Scientist: The target is a bacterial type II toxin-antitoxin system toxin of the RelE/ParE family.

Target sequence: MYKVPASQADKIVRILARLNEAMTVQDMALPGYKLHPLKGNLAGCWSVTVSGNWRIIFRFEMGMAYDVDLIDYH

Starting nanobody, numbered sequentially: QVQLQESGGGLVQAGGSLRLSCAASGRTSGIKDYAWFRQTPGKEREFVAAIGASGSVTLYADSVKGRLTISRGNAKNTVSLQMNVLKPDDTAVYYCAAFEFVGDKVLEYWGQGTQVTVSS

Folding the sequences together gives this model.
């Protein structure tokens, strides 16, 4: 179970704001985001990098992001 | 110049529910996200949930997913946090926050907080 201090939240809220405005998944293909699709149990999801091992994963359909989740990849 | 005022905190038994509300006033047109954070004594303020300004995209901390729901309120410039199946670990001061982005800078606006206490 991961805790995100407020001091580390700036990148998270910026990514969320961009997801809120995205019209295609490729709108998330910014430098440093390392946008890529996931496989296995998370097939159908995409990942962007927050920092370190932190990722935001999400599904994207019909111009909208959903099932957005913050996870720590180890 | 954005001011945030939280309300709805209180004392509730474990398994119970509360609904927090946050009213934003001032120059709110530039706000891109609203969020809830929480803090217990001696610990850093931590992220709880965020919502894009249009209300369609939400993000939750792992510890609250499925139990807490962030939404835009019916009233203009409000954000709500519906809190269900509350646990003693959810006891904290809850803060509403709003965010603008100006180039590389993040402008942060914070409310004064509302206490939520969950008894076992």
């Amino acid at each position: 179970m991961y805790k995100v201090p407020a001091s580390q939240a700036d990148k998270i809220v910026r990514i969320l704001a961009r997801l809120n405005e995205a019209m295609t998944v490729q709108d998330m293909a910014l430098p440093g985001y390392k946008l890529h699709p996931l496989k296995g149990n998370l097939a159908g999801c995409w990942s962007v990098t927050v920092s370190g091992n932190w990722r935001i994963i999400f599904r994207f359909e019909m111009g909208m992001a959903y099932d957005v989740d913050l996870i720590d990849y180890h | 110049q954005v001011q945030l005022q939280e309300s709805g905190g209180g004392l509730v038994q474990a398994g119970g529910s509360l609904r927090l509300s946050c009213a934003a006033s001032g120059r709110t047109s530039g706000i891109k996200d609203y969020a809830w954070f929480r803090q217990t004594p001696g610990k850093e303020r931590e992220f709880v949930a965020a919502i894009g300004a249009s209300g369609s995209v939400t993000l939750y901390a792992d510890s609250v997913k499925g139990r807490l729901t962030i939404s835009r309120g019916n009233a203009k410039n409000t954000v709500s946090l519906q809190m269900n199946v509350l646990k003693p670990d959810d006891t904290a001061v809850y803060y509403c926050a709003a965010f603008e982005f100006v180039g590389d800078k993040v402008l942060e606006y914070w409310g004064q907080g509302t206490q939520v206490t969950v008894s076992s």

Colleague: All structures and binding outcomes here are computed, not measured.

Scientist: How does the nanobody mutation Gly52 to Val alter recognition of the target?

Colleague: Predicted recognition improves. Gly52, in CDR2, only grazes the target's helical Leu16 and Asn20, while valine packs against both, probably filling space that glycine leaves empty. Binder Val57 trades target Leu16 and Leu19 for Val68, and binder Asp33 loses its packing on Ala17. Val52 is carried forward.

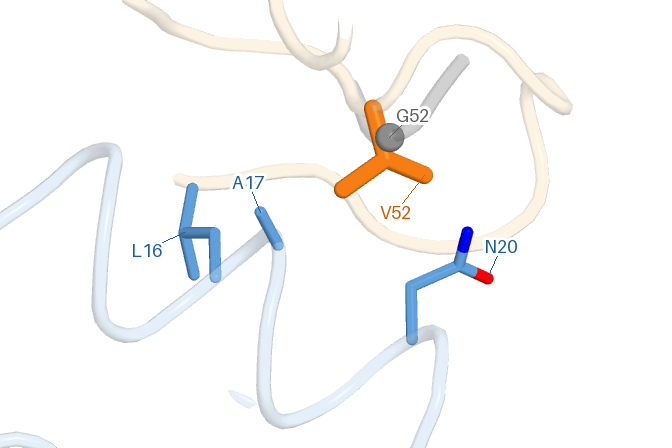
Gly52 to Val beside target Leu16, Ala17 and Asn20, with the old side chain gray, the new one orange and target residues blue. Each close-up shows one of several predicted models, with close polar atoms joined by dashes; the description keeps to bonds found in a majority of the models.

Scientist: Rate Ala50 to Ser with Leu59 to Val: helps, hurts, or neutral?

Colleague: The pair is predicted to hurt. Both sit in CDR2. Leu59 lies against a largely hydrophobic target patch of Leu16, Ile56, Val68, Asp69 and Leu70, and the shorter valine misses Ile56 and Asp69. Serine, like alanine, only brushes Val13 and Leu16. Lost reach is a plausible cause, though a hydroxyl near nonpolar residues may also cost something.

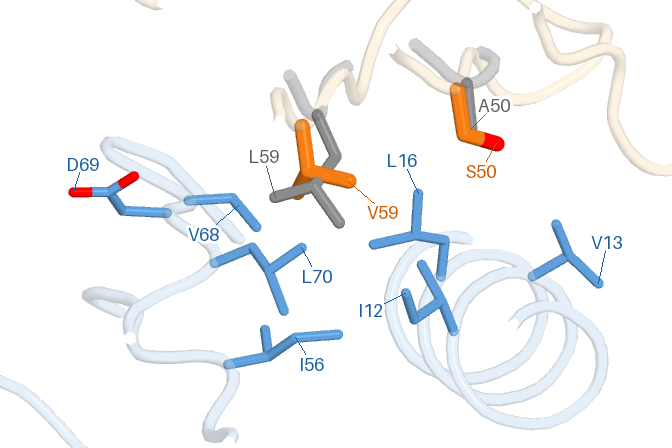
Leu59 to Val and Ala50 to Ser, with target Val13, Leu16, Ile56, Val68, Asp69 and Leu70.

Scientist: True or false: relative to the best design so far, Leu59 to Phe with Asp104 to Leu would favor binding.

Colleague: False; predicted binding is strongly disfavored, and no reliable complex emerges. A rigid ring may not fit where leucine does. In CDR3, Asp104 hydrogen-bonds through its backbone to target Arg14, and leucine removes a negative charge near that arginine. Either change could be responsible.

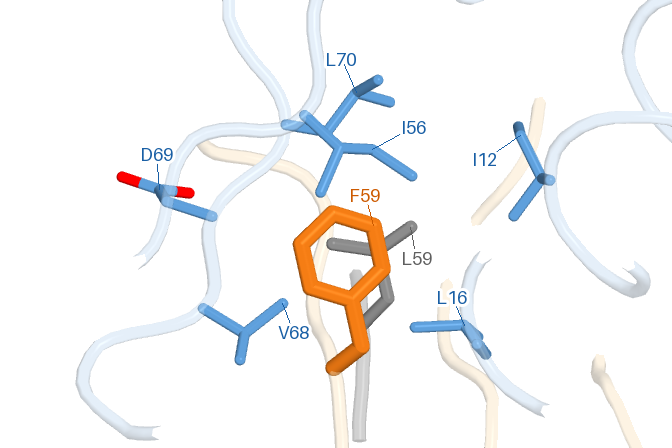
Leu59 to Phe among target Leu16, Ile56, Val68 and Leu70.

Scientist: Tell me if Ala50 to Trp with Phe101 to Tyr compromises binding.

Colleague: Yes, severely in the prediction, which leaves the binder's placement uncertain. Tryptophan puts a large ring system where alanine is already close to the target's helix, so crowding is possible. Tyrosine adds a hydroxyl to a CDR3 ring that packs on target Val13, Arg14 and Ala17. Their effects can't be separated.

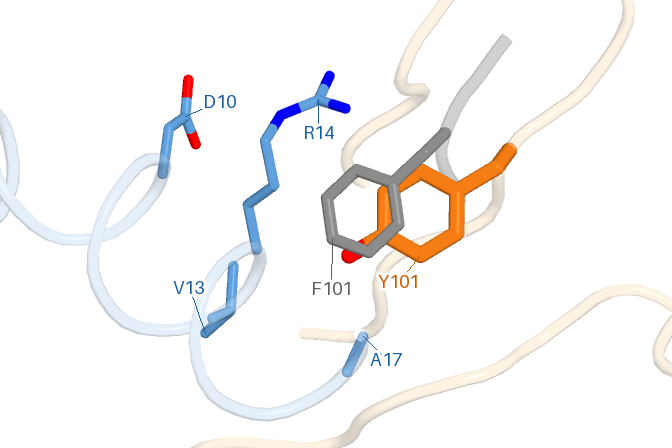
Phe101 to Tyr, laid onto the earlier design's pose, with target Val13, Arg14 and Ala17.

Scientist: Should I expect Ser54 to Val with Phe101 to Leu to leave binding intact, or change it?

Colleague: Expect a change for the worse. Ser54, in CDR2, hydrogen-bonds to target Asn20; valine lacks the hydroxyl and bonds through its backbone, while binder Ser56 loses its own bond to Asn20. Leu101 only skims the Val13, Arg14 and Ala17 surface that phenylalanine covers. These losses may outweigh new packing by binder Phe47 on Ile12 and Val106 on Arg14.

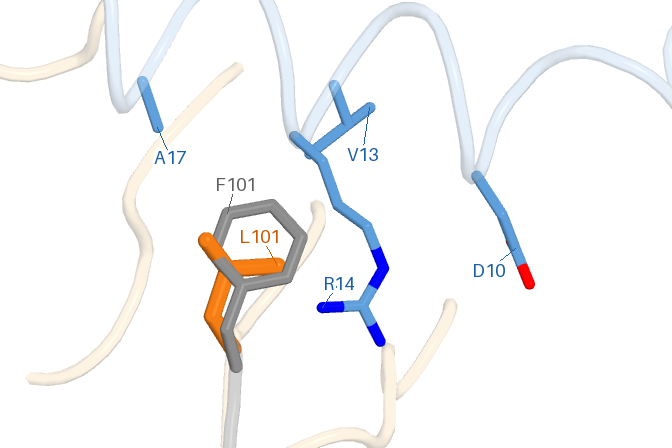
Phe101 to Leu beside target Val13, Arg14 and Ala17.

Scientist: What do Val52 to Ser and Leu59 to Asn do to recognition?

Colleague: Predicted recognition worsens sharply, with no dependable binding geometry. Both original side chains pack on target Leu16, and both replacements are polar. Burying polar groups there would probably cost them their water without offering enough partners in return.

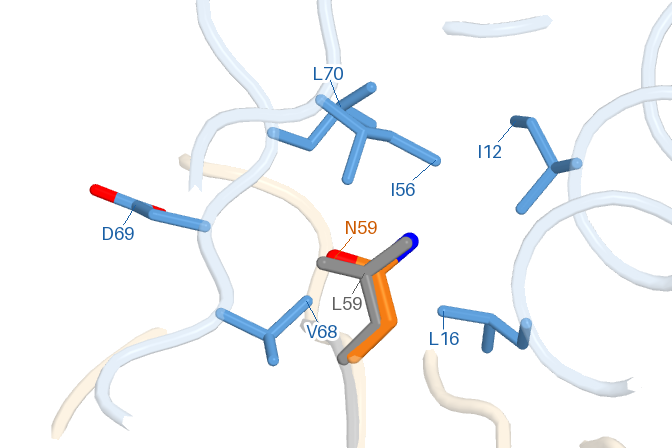
Leu59 to Asn, laid onto the earlier design's pose, with target Leu16, Ile56, Val68 and Leu70.

Scientist: Does Ala50 to Ser with Ser54 to Leu help, hurt, or make no difference?

Colleague: It hurts predicted binding. Ser50 just grazes target Leu16. Leu54, like valine there, bonds to Asn20 only through its backbone, and again binder Ser56 loses its bond and Val57 leaves Val68. That suggests position 54 prefers a small polar residue, although neither substitution there appears alone.

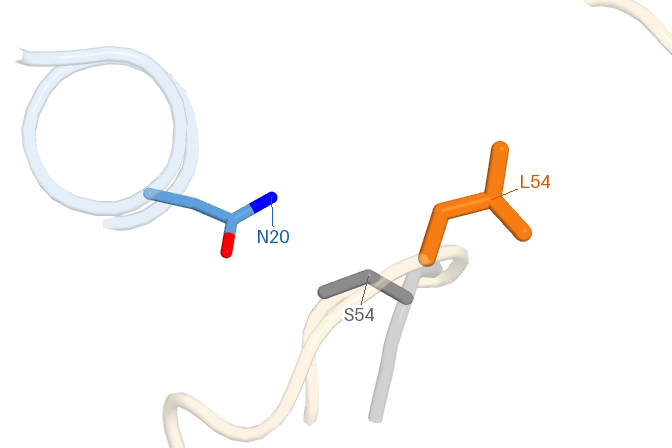
Ser54 to Leu next to target Asn20.

Scientist: True or false: Ser56 to Asn with Phe101 to His would favor binding.

Colleague: True, as modelled, and both join the best design so far. Asn56 only brushes target Asn20, so serine's hydrogen bond seems dispensable. His101 keeps a flat ring against Val13 and Arg14 but no longer packs on Ala17. In CDR3, Val106 gains packing on target Arg14, and Glu108 on Asp10. A smaller, more polar ring may suit this partly charged surface, but neither mutation can take the credit alone.

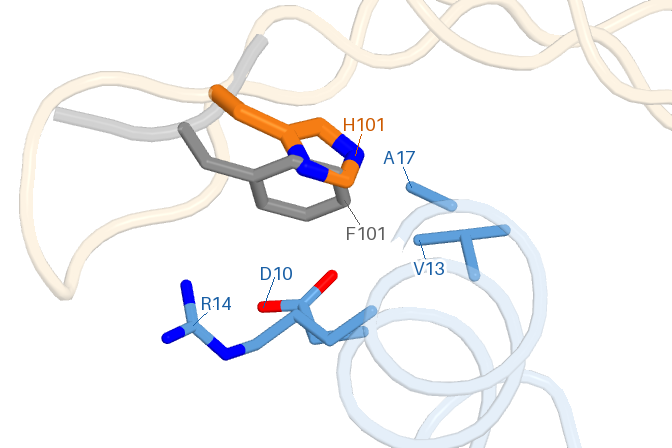
Phe101 to His with target Asp10, Val13, Arg14 and Ala17.

Scientist: Does Val57 to Ile compromise binding?

Colleague: No, predicted binding stays about the same. This CDR2 valine packs on target Asn20 and Val68, and isoleucine's extra carbon also reaches Leu19. Meanwhile binder His101 loses its packing on Arg14, perhaps offsetting that gain. Valine stays for now.

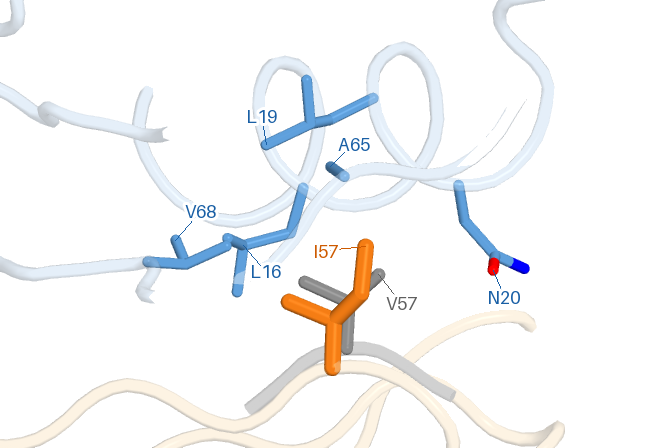
Val57 to Ile beside target Leu19, Asn20 and Val68.

Scientist: Should I expect Asp33 to Ile with Ala50 to Ile to change binding?

Colleague: Yes, it is predicted to become much worse. In CDR1, Ile33 keeps aspartate's contact with target Val13 and adds Leu16, while Ile50 packs on Ile12 and Leu16. However, binder Val57 loses Asn20, Phe99 loses Ala9 and Glu108 loses Asp10. The added bulk may wedge the helix away from other contacts, so more local packing need not mean a better interface.

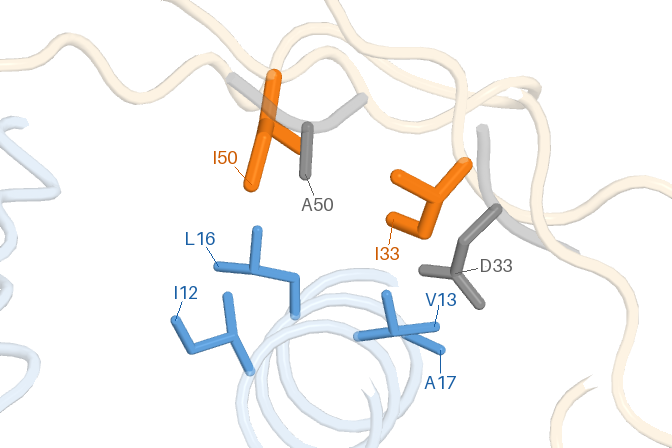
Asp33 to Ile and Ala50 to Ile against target Ile12, Val13, Leu16 and Ala17.

Scientist: How do Asp33 to Lys and Leu59 to Tyr affect recognition?

Colleague: Predicted recognition deteriorates badly, and no trustworthy pose results. Lysine reverses the charge beside target Val13, on a helix that also carries the positive Arg14. Tyrosine brings a bulky ring and a hydroxyl to leucine's hydrophobic patch. Repulsion and poor fit are both plausible.

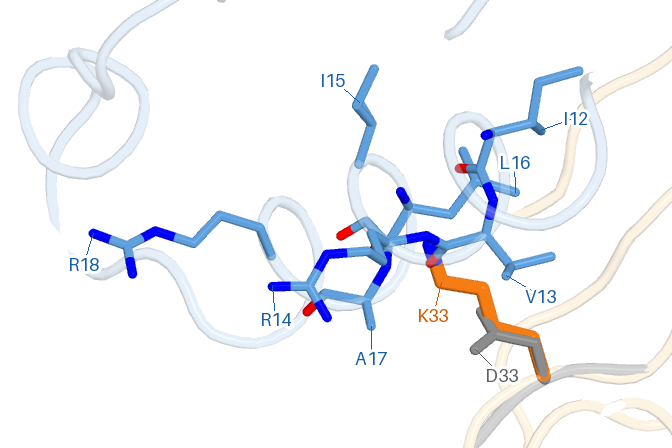
Asp33 to Lys, laid onto the earlier design's pose, with target Val13, Arg14, Ala17 and Arg18.

Scientist: Rate Leu59 to Phe with Gly103 to Ala.

Colleague: It hurts greatly in the prediction, with no settled docking. Gly103 lightly touches target Arg14, and a methyl group could restrict the CDR3 backbone there. Phe59 has now fared badly with different partners, which points toward the ring without proving it.

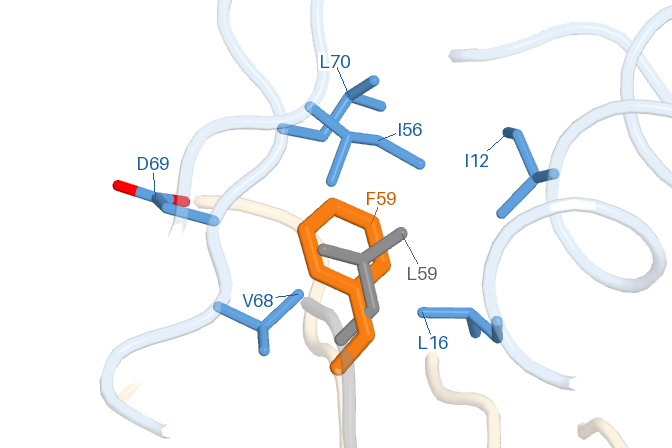
Leu59 to Phe with target Ile12, Leu16, Ile56, Val68 and Leu70.

Scientist: True or false: Val57 to Asp would favor binding.

Colleague: False; it strongly disfavors predicted binding, and the complex can't be modelled with confidence. Here a single mutation is responsible. Valine packs on target Asn20 and Val68, and isoleucine is tolerated, so the likely problem is pushing a charged carboxylate against a largely nonpolar surface.

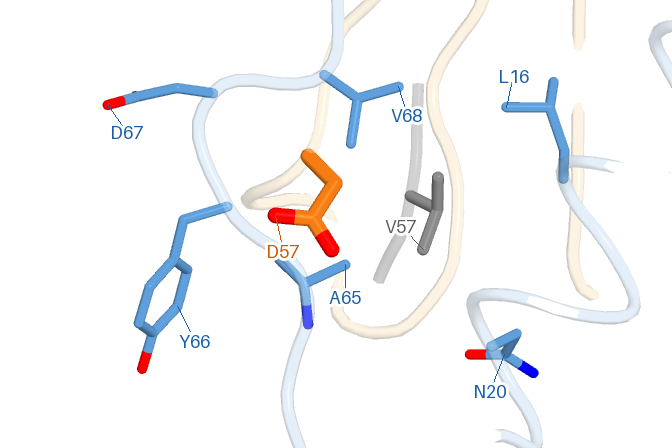
Val57 to Asp near target Leu16, Asn20, Asp67 and Val68.

Scientist: Tell me whether Leu59 to Trp with Lys105 to Asn compromises binding.

Colleague: Yes, predicted binding is heavily compromised, leaving no credible arrangement. Lys105, in CDR3, makes only marginal contact with target Arg14, whereas Leu59 is well packed. Tryptophan's size is therefore the likelier cause, though this variant doesn't isolate it.

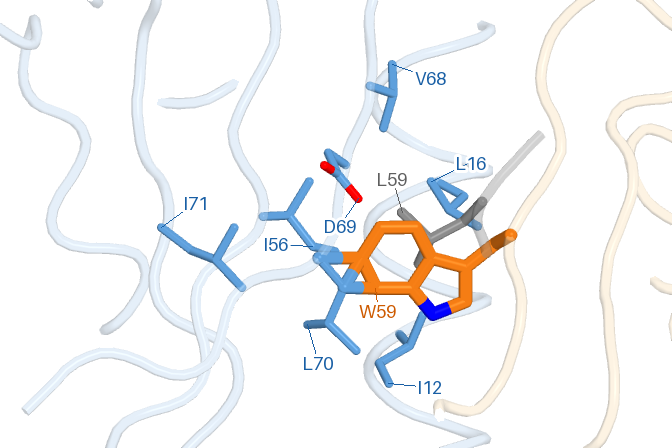
Leu59 to Trp among target Leu16, Ile56, Val68, Leu70 and Ile71.

Scientist: Would Leu59 to Arg with Val106 to Pro leave binding intact?

Colleague: No, expect a large change for the worse, with the pose unresolved. Arginine could in principle pair with target Asp69, but it brings charge to an otherwise hydrophobic patch. Val106 packs on Asp10 and Arg14, and proline may distort that stretch of CDR3.

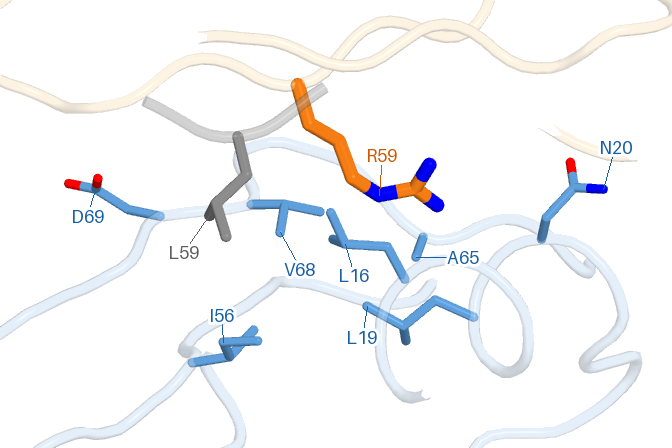
Leu59 to Arg with target Leu16, Ile56, Val68 and Asp69.

Scientist: How does Val52 to Leu with Phe99 to Ser alter recognition?

Colleague: Predicted recognition falls steeply, and no convincing complex forms. Phe99, in CDR3, covers target Ala9 and Val13, which serine is probably too small and polar to do. Leucine may also overfill valine's space against Leu16 and Asn20.

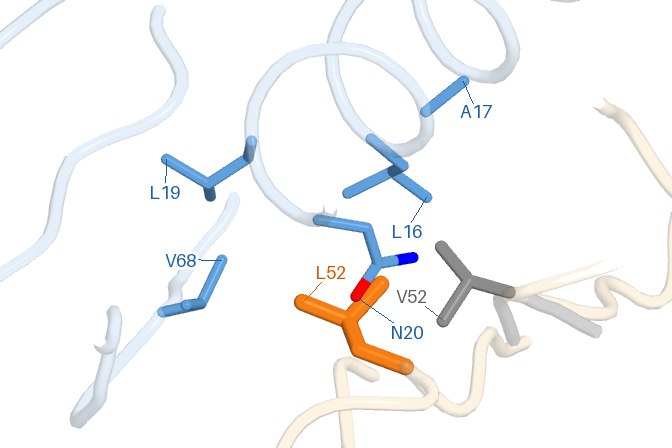
Val52 to Leu beside target Leu16, Ala17, Leu19 and Asn20.

Scientist: Asp33 to Glu with Val57 to Ile: helps, hurts, or neutral?

Colleague: It helps predicted binding, and both are carried forward. Glu33 still packs on target Val13, and Ile57 again adds Leu19. Framework Arg45 gains packing on Ala6, while His101 loses Arg14 and Val106 loses Asp10. Since Ile57 alone is neutral, Glu33 seems to make the difference, at least alongside it. Binder Glu108 also no longer sits close to the like-charged Asp10, which may ease repulsion, but glutamate's own contacts don't explain the gain.

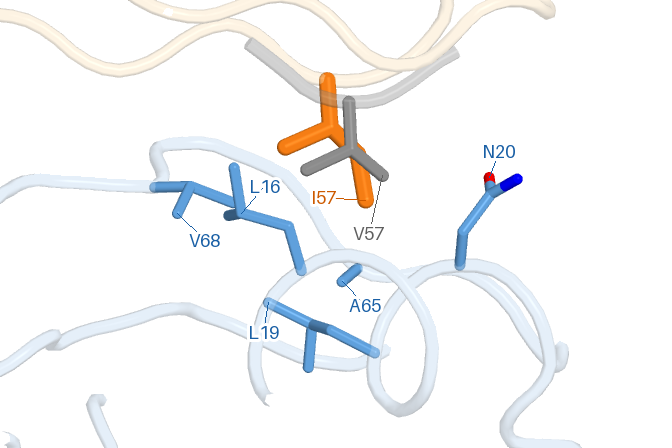
Val57 to Ile with target Leu16, Leu19, Asn20 and Val68.

Scientist: True or false: Phe99 to Val with Asp104 to Gln would favor binding.

Colleague: False; predicted binding is far weaker, without a reliable pose. Valine is hydrophobic but may be too short to span target Ala9 and Val13. Glutamine could keep the backbone bond to Arg14, yet lacks aspartate's complementary charge. Either loss might matter.

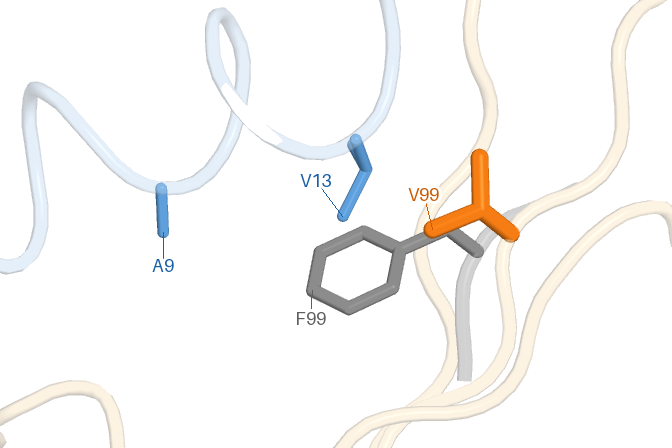
Phe99 to Val facing target Ala9 and Val13.

Scientist: Do Leu59 to Glu and Val106 to Gln compromise binding?

Colleague: Yes, drastically in the prediction, and the binder's position is undetermined. Glutamate puts a negative charge into the hydrophobic patch, next to target Asp69, which probably repels it. Glutamine also replaces the compact valine that packs on Arg14.

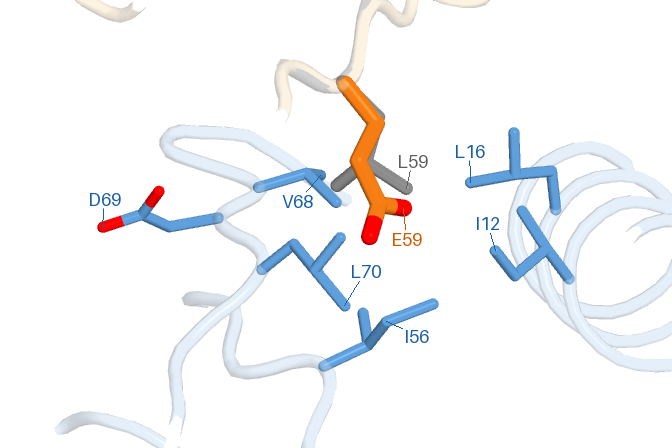
Leu59 to Glu, laid onto the earlier design's pose, with target Leu16, Ile56, Asp69 and Leu70.

Scientist: Which design comes out best overall?

Colleague: The one combining Asp33 to Glu, Gly52 to Val, Ser56 to Asn, Val57 to Ile and Phe101 to His. Its predicted binding is far better than the starting design's, and its interface is modelled with confidence.

Final sequence: QVQLQESGGGLVQAGGSLRLSCAASGRTSGIKEYAWFRQTPGKEREFVAAIVASGNITLYADSVKGRLTISRGNAKNTVSLQMNVLKPDDTAVYYCAAFEHVGDKVLEYWGQGTQVTVSS

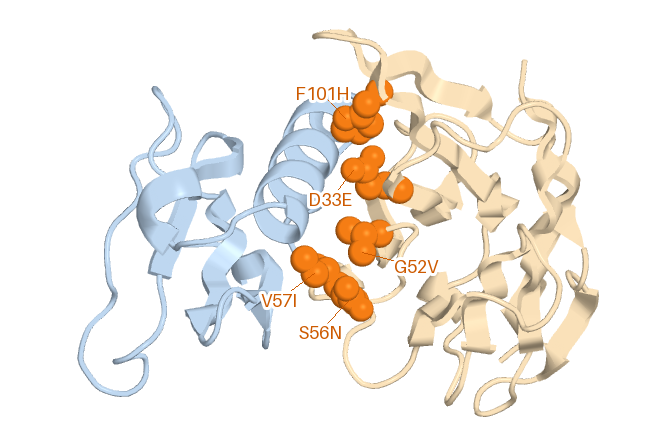
The final complex, with the target pale blue, the binder pale orange and side chains that differ from the start as orange spheres.

Scientist: So what does this target want from a binder?

Colleague: The predictions favor well-sized aliphatic side chains in CDR2: valine at 52 against target Leu16 and Asn20, valine or isoleucine at 57 against Val68, and leucine at 59 where the target's helix meets its strands. Every variant replacing Leu59 does worse, though each carries another mutation too. They also favor small Ala50, Ser54 bonding to Asn20, and Glu33 and aromatic Phe99 against Val13. Near Arg14 they favor keeping Asp104 and Val106, and His101 in combination with Asn56.

Other modelled contacts go untested. Binder Lys32, Glu46 and Lys65 form salt bridges with target Glu21, Lys3 and Asp69, respectively, while framework Arg45 and Phe47 make backbone bonds to Ala6 and Val4.

The predictions argue against charge at 57, against rings, polar groups or shorter side chains at 59, against bulk at 50 and against shrinking Phe99. Apart from the charge at 57, those cautions rest on paired mutations.